Mutations in a nanobody directed at a thermonuclease family protein

The nanobody covers a patch of strands, loops and a short helical stretch on a thermonuclease family protein from Sphingomonadaceae, where charged and aromatic side chains lie close together. Every structure and binding outcome described here is computed, not measured.

Target sequence: MSSCHAIDGDTLRCGEERIRLVGIDAPELPGHCRPGRMCAPGDPYAATSGLSDMVRSTMPIQRYGVDKYGRTIAALEGTQGDLSCAQLRDGNAIYKPQWDDRLHVARTCPGAMKV

Starting nanobody: QVQLQESGGGLVQAGGSLRLSCAASGGTGNIGIMAWFRQAPGKAREFAAGIFSDTGTTDYEDSVKGRFTISRDNAKNTMYLQMNSLKPEDTAVYYCAATLYDGWYISRSSDFYKYWGKGTQVTVSS

Folding the sequences together gives this model.
Amino acid sequence: MSSCHAIDGDTLRCGEERIRLVGIDAPELPGHCRPGRMCAPGDPYAATSGLSDMVRSTMPIQRYGVDKYGRTIAALEGTQGDLSCAQLRDGNAIYKPQWDDRLHVARTCPGAMKV
Amino acid sequence: QVQLQESGGGLVQAGGSLRLSCAASGGTGNIGIMAWFRQAPGKAREFAAGIFSDTGTTDYEDSVKGRFTISRDNAKNTMYLQMNSLKPEDTAVYYCAATLYDGWYISRSSDFYKYWGKGTQVTVSS
């Protein structure tokens, strides 16, 4: 997977494909957390910048599915390993087990899922 | 209780086409996602294609993308798989699968789906 840039702390655009990182939820940029939705706490700009810093020119990808908005649910491997795991370790996202297809995050970084 | 019934399988020469159908009945108002899986002899069951009933958003396994087209007729509660440019490696039992509520995404994992048809054989000769 190439030509990627971070859109927010859990989403990248790679050419025409939008990638939603499996198993995590990052803080939303201002105006992007809908009323009544439980959005992740934290600094959305730090979460986005942290993800951007780990993007490689070409990244291994495992695709798990597609959401109703047409985003690919996937795992990507960046400069510090699995991007979902790295965002959790850096405090830039929270674990969402309902979005962790085949327990990818739980199997890859069980220690990073601590509250 | 949702019941799924596949049809349209058969024998076809390489390069040919088949159209599979999956009719859903019994409590179908809550079906949010439907998918086709396939199982070749000696292999695990694998995702081929999936569709959201409400948005029509689709996902395809890379090996079938551009050759297979999934669609749904909501009035008939029927999902279709148009399979073109068939290859011998497409030989498999094809299963229709569904889940009742709208999850966040079309999963490629078979564990995501609650309801399954009995399968229809597709055989592609060289």

Numbering is sequential along each chain and follows no antibody scheme. Initially, binder CDR2 lies against target residues V66 to K68, while CDR3 pairs its backbone with target Y64 and V66 and reaches W99, D101 and R102. Mutations always refer to the binder. Each design is built on and compared with the incumbent, the best design so far.

The first design combines D102→T and I106→N in CDR3. Binder D102 forms a salt bridge with target K68, and I106 shares a backbone hydrogen bond with target V66. Predicted affinity is far lower, and no reliable pose emerges. Losing the charge pair or making position 106 polar could be responsible.

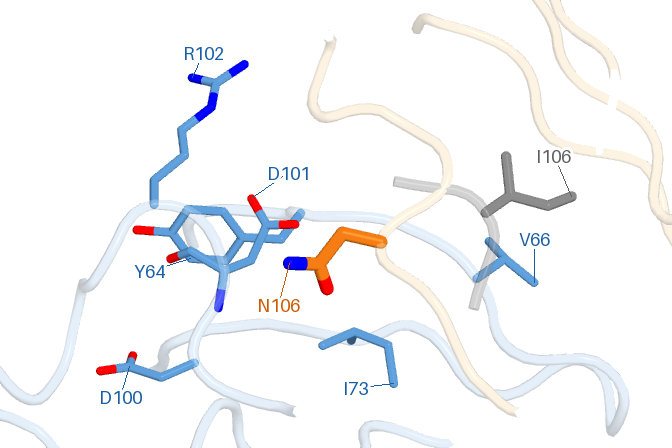
I106→N, overlaid on the earlier pose near target Y64, V66 and D101, with the old side chain gray, the new one orange and the target blue. Here and below, any dashes link polar atoms that lie close in one sampled model; only those that persist from model to model count as bonds in the text.

Next, D102→E and I106→F alter the same sites, alongside R108→K, whose arginine rests on target Y64 and bonds to its backbone. The design underperforms badly in silico and again lacks a dependable pose. Both charges are preserved, so side-chain shape may matter, but no single mutation can be blamed.

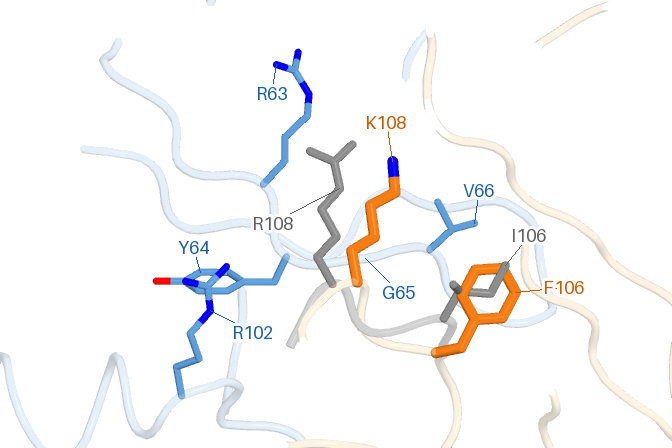
R108→K and I106→F, with target R63 to V66 and R102.

F52→W enlarges a CDR2 ring that lies against target D67 and K68. This is predicted to weaken binding greatly. The tryptophan keeps only the K68 contact, suggesting that the larger ring fits poorly in these surroundings.

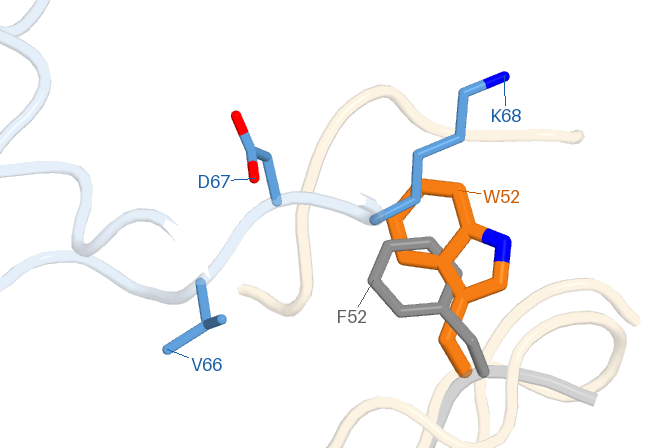
F52→W, with target V66, D67 and K68.

T58→I replaces a CDR2 residue that grazes target V66, and I106→F replaces the one paired with its backbone. Predicted affinity is lower. I58 has no lasting contact, while F106 keeps the backbone bond. Binder D54 gains a salt bridge and W104 a backbone bond to target K68, so the contacts do not readily explain the decline.

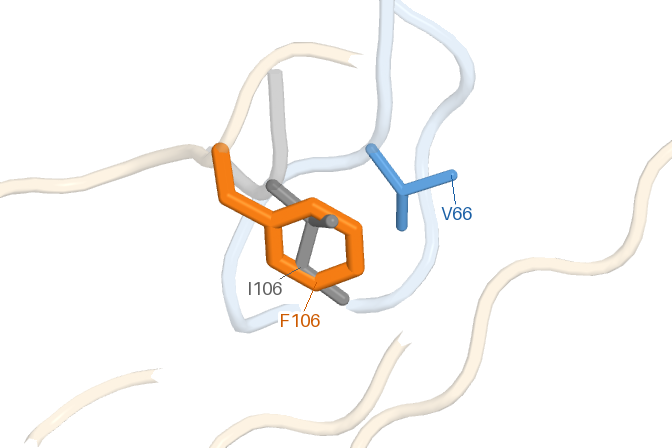
I106→F beside target V66.

S53→W and L100→G change residues with no persistent target contact, while S109→D changes one lying against target R102. The design is predicted to bind much more weakly, and its pose is uncertain. Added bulk at 53 or added flexibility at 100 might disturb the binder's loops.

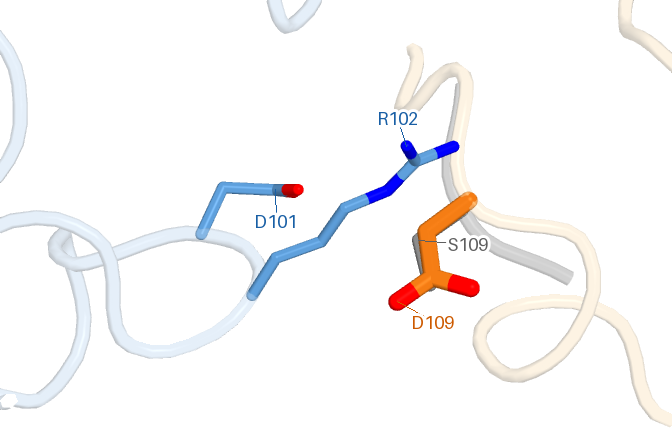
S109→D, with target D101 and R102.

W104→P removes a large CDR3 ring that touches target W99. Predicted affinity is essentially unchanged, and the incumbent stays. Proline still meets W99, and binder Y105 now joins it, so a compact ring appears sufficient here.

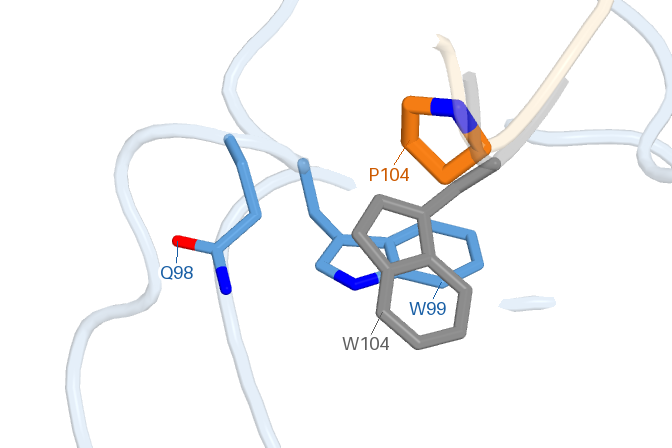
W104→P, with target Q98 and W99.

S109→D is then tested alone, replacing the serine against target R102. It performs about as well as the incumbent in silico and is not kept. The aspartate touches R102 but also approaches the like-charged target D101, so attraction and repulsion may cancel.

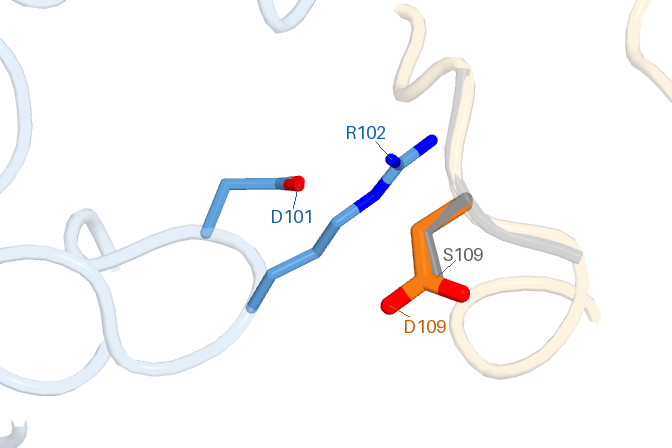
S109→D near target D101 and R102.

Another design combines F52→W, at the ring against target D67 and K68, with I106→A, at the backbone link to V66, and S109→D, beside R102. It is predicted to bind more tightly and becomes the incumbent. W52 touches both D67 and K68, A106 keeps the backbone bond, and D109 forms a salt bridge with R102 despite remaining near D101. Target K68 gains a salt bridge from binder D54, packing from T55 and a backbone bond from W104, although binder Y105 leaves target D67. Neither F52→W nor S109→D helped alone, so the smaller alanine may let them settle, but its effect is not isolated.

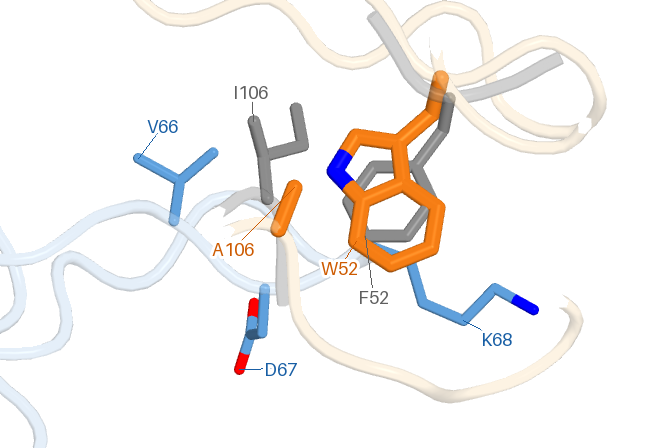
F52→W and I106→A, with target V66, D67 and K68.

R108→Q replaces the arginine that lies on target Y64 and G65 and bonds to the Y64 backbone, while D109→R reverses the charge paired with target R102. Predicted affinity falls sharply. Q108 still touches Y64 but loses the bond, R109 only brushes target D101 and R102, and binder Y105 loses its bond to the target G65 backbone. Repulsion between arginines and loosened strand pairing are both plausible causes.

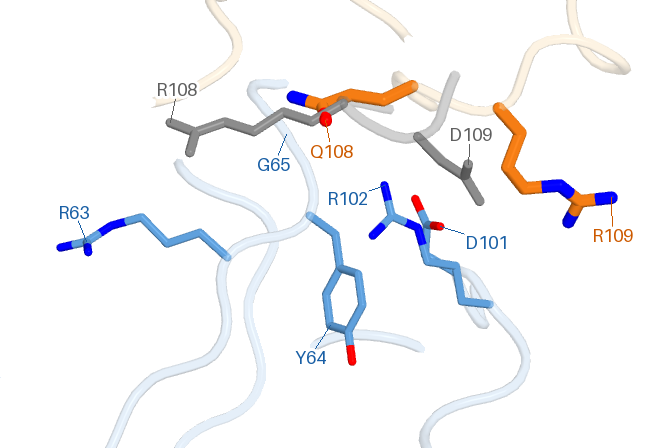
R108→Q and D109→R, with target R63 to G65, D101 and R102.

W104→Y changes a residue that now touches target D67, I73 and W99 and bonds to the K68 backbone. The mutation is predicted to strengthen binding and is carried forward. Y104 retains only the W99 contact, but binder W52 gains a hydrogen bond to the target V66 backbone, and binder Y105 shifts from target Y64 and G65 toward D67 and W99. The smaller ring probably gives its neighbours room.

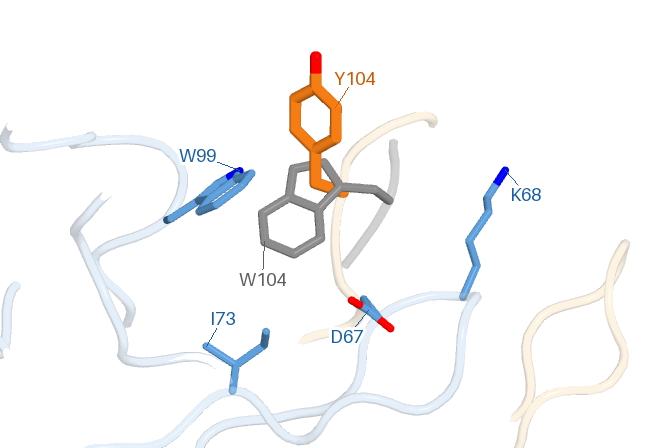
W104→Y, with target D67, K68, I73 and W99.

T57→I replaces a CDR2 threonine that touches target K68 and bonds to its backbone, and K114→D changes a CDR3 residue with no stable target contact. Predicted affinity barely moves, so neither is kept. I57 trades the bond for packing across target K68, Y69 and G70, and D114 stays uninvolved. Binder Y104 and Y105 gain bonds to the target backbone, but T55 loses target K68 and Y105 loses D67, perhaps evening out the exchange.

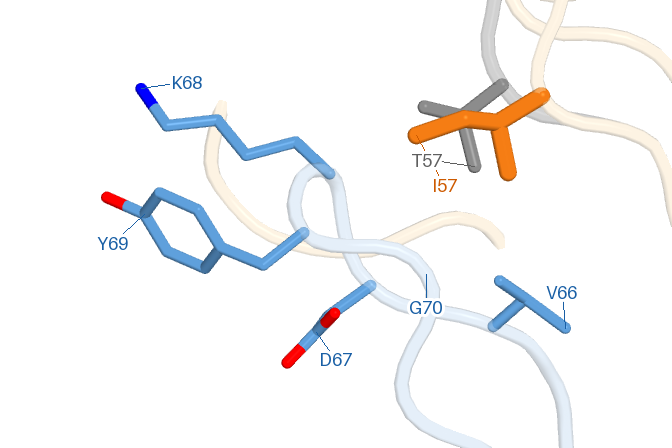
T57→I, with target V66 to G70.

T57→I, again at the threonine bonded to target K68, is next paired with Y104→P, at the ring touching target W99. This design outperforms the incumbent in silico and replaces it. I57 spans target K68 to G70, and P104 meets both Q98 and W99, while binder D54 and T55 let go of K68. Broader nonpolar packing and a stiffer CDR3 may compensate. Each new residue appeared earlier without benefit, so the gain may depend on the combination or its background.

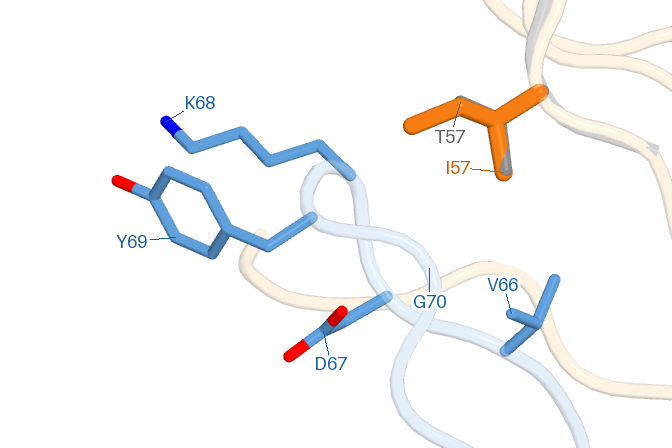
T57→I against target K68, Y69 and G70.

A106→F enlarges the residue whose backbone pairs with target V66. Binding is predicted to weaken markedly. That pairing survives, but binder W52 loses its own bond to V66. The phenyl ring probably crowds the tryptophan, consistent with a small side chain suiting this position.

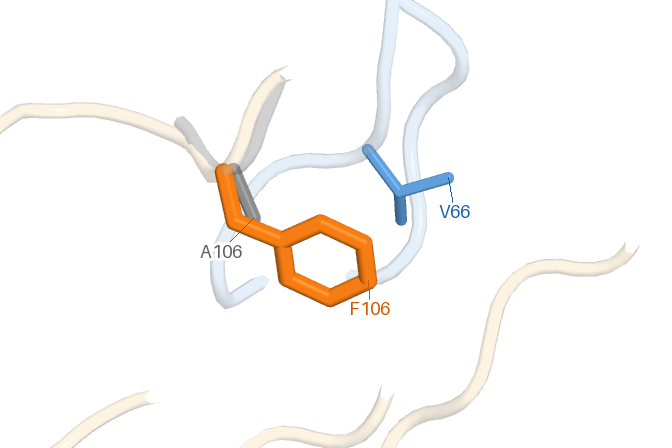
A106→F beside target V66.

S53→W and L100→G return without another mutation, at positions that still make no regular target contact. Predicted affinity is much lower. Neither new residue engages the target, yet binder Y105 loses target W99 and binder R108 loses target R63. The effect is presumably indirect, through loop shape, and either mutation could cause it.

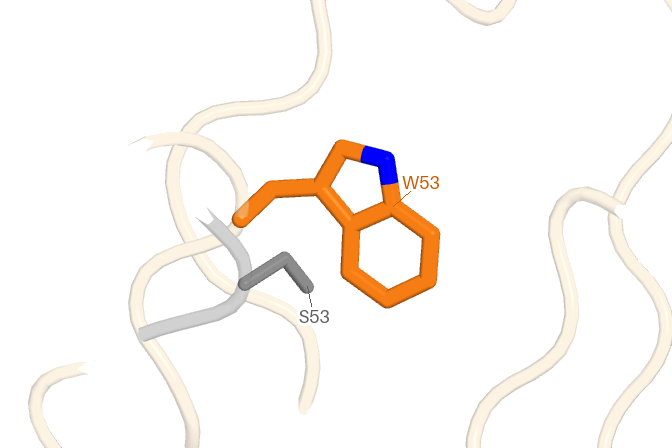
S53→W, with no target residue near enough to be drawn.

W52→R replaces the ring that touches target D67 and K68 and bonds to V66, S107→G removes a hydroxyl bonded to target D101, and D109→N neutralizes the partner of target R102. The design underperforms by a wide margin in silico. R52 touches only K68, and G107 merely skims target Y64 and G65. N109 bonds to D101 and touches R102 without a salt bridge. Any of these losses could contribute.

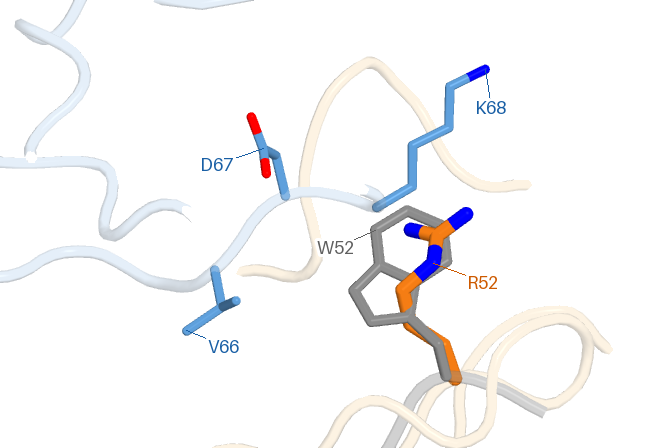
W52→R, with target V66, D67 and K68.

The best design overall therefore carries F52→W, T57→I, W104→P, I106→A and S109→D. It is predicted to bind far more tightly than the starting nanobody, with a confidently modelled interface.

Final nanobody: QVQLQESGGGLVQAGGSLRLSCAASGGTGNIGIMAWFRQAPGKAREFAAGIWSDTGITDYEDSVKGRFTISRDNAKNTMYLQMNSLKPEDTAVYYCAATLYDGPYASRDSDFYKYWGKGTQVTVSS

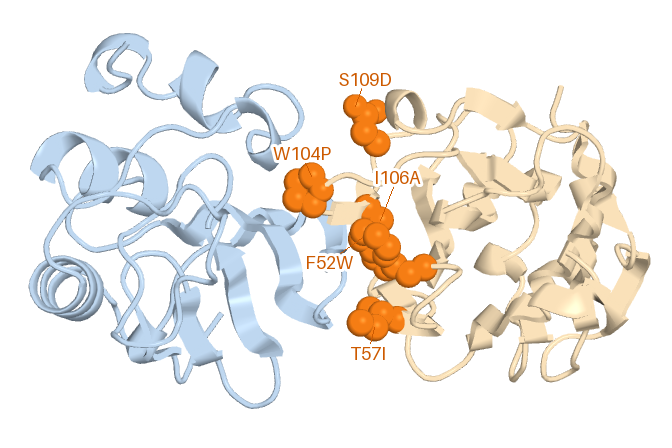
The final complex, with the target pale blue, the binder pale orange and side chains that differ from the start as orange spheres.

The predictions favor a binder that pairs its CDR3 backbone with target Y64 and V66, using R108, which also covers target R63 and Y64, and a small residue at 106. In that setting, tryptophan at binder 52 suits target V66 to K68. Isoleucine at 57 covers target K68 to G70, together with a compact proline at 104 against target Q98 and W99. Binder Y105 packs among target D67, I73, W99 and D101 and, like S107, hydrogen-bonds to D101. Acidic residues at binder 109 and framework position 62 meet target R102 and R63, respectively, and binder D59 rests on target V66, although positions 59, 62 and 105 were never varied.

The predictions disfavor phenylalanine at 106 and tryptophan at 52 introduced alone. They also argue against combining S53→W with L100→G, even though neither site contacts the target. Arginine at 52 or 109 and replacements of binder D102, S107 or R108 appear only in poorly performing combinations, so they warrant caution without being individually implicated.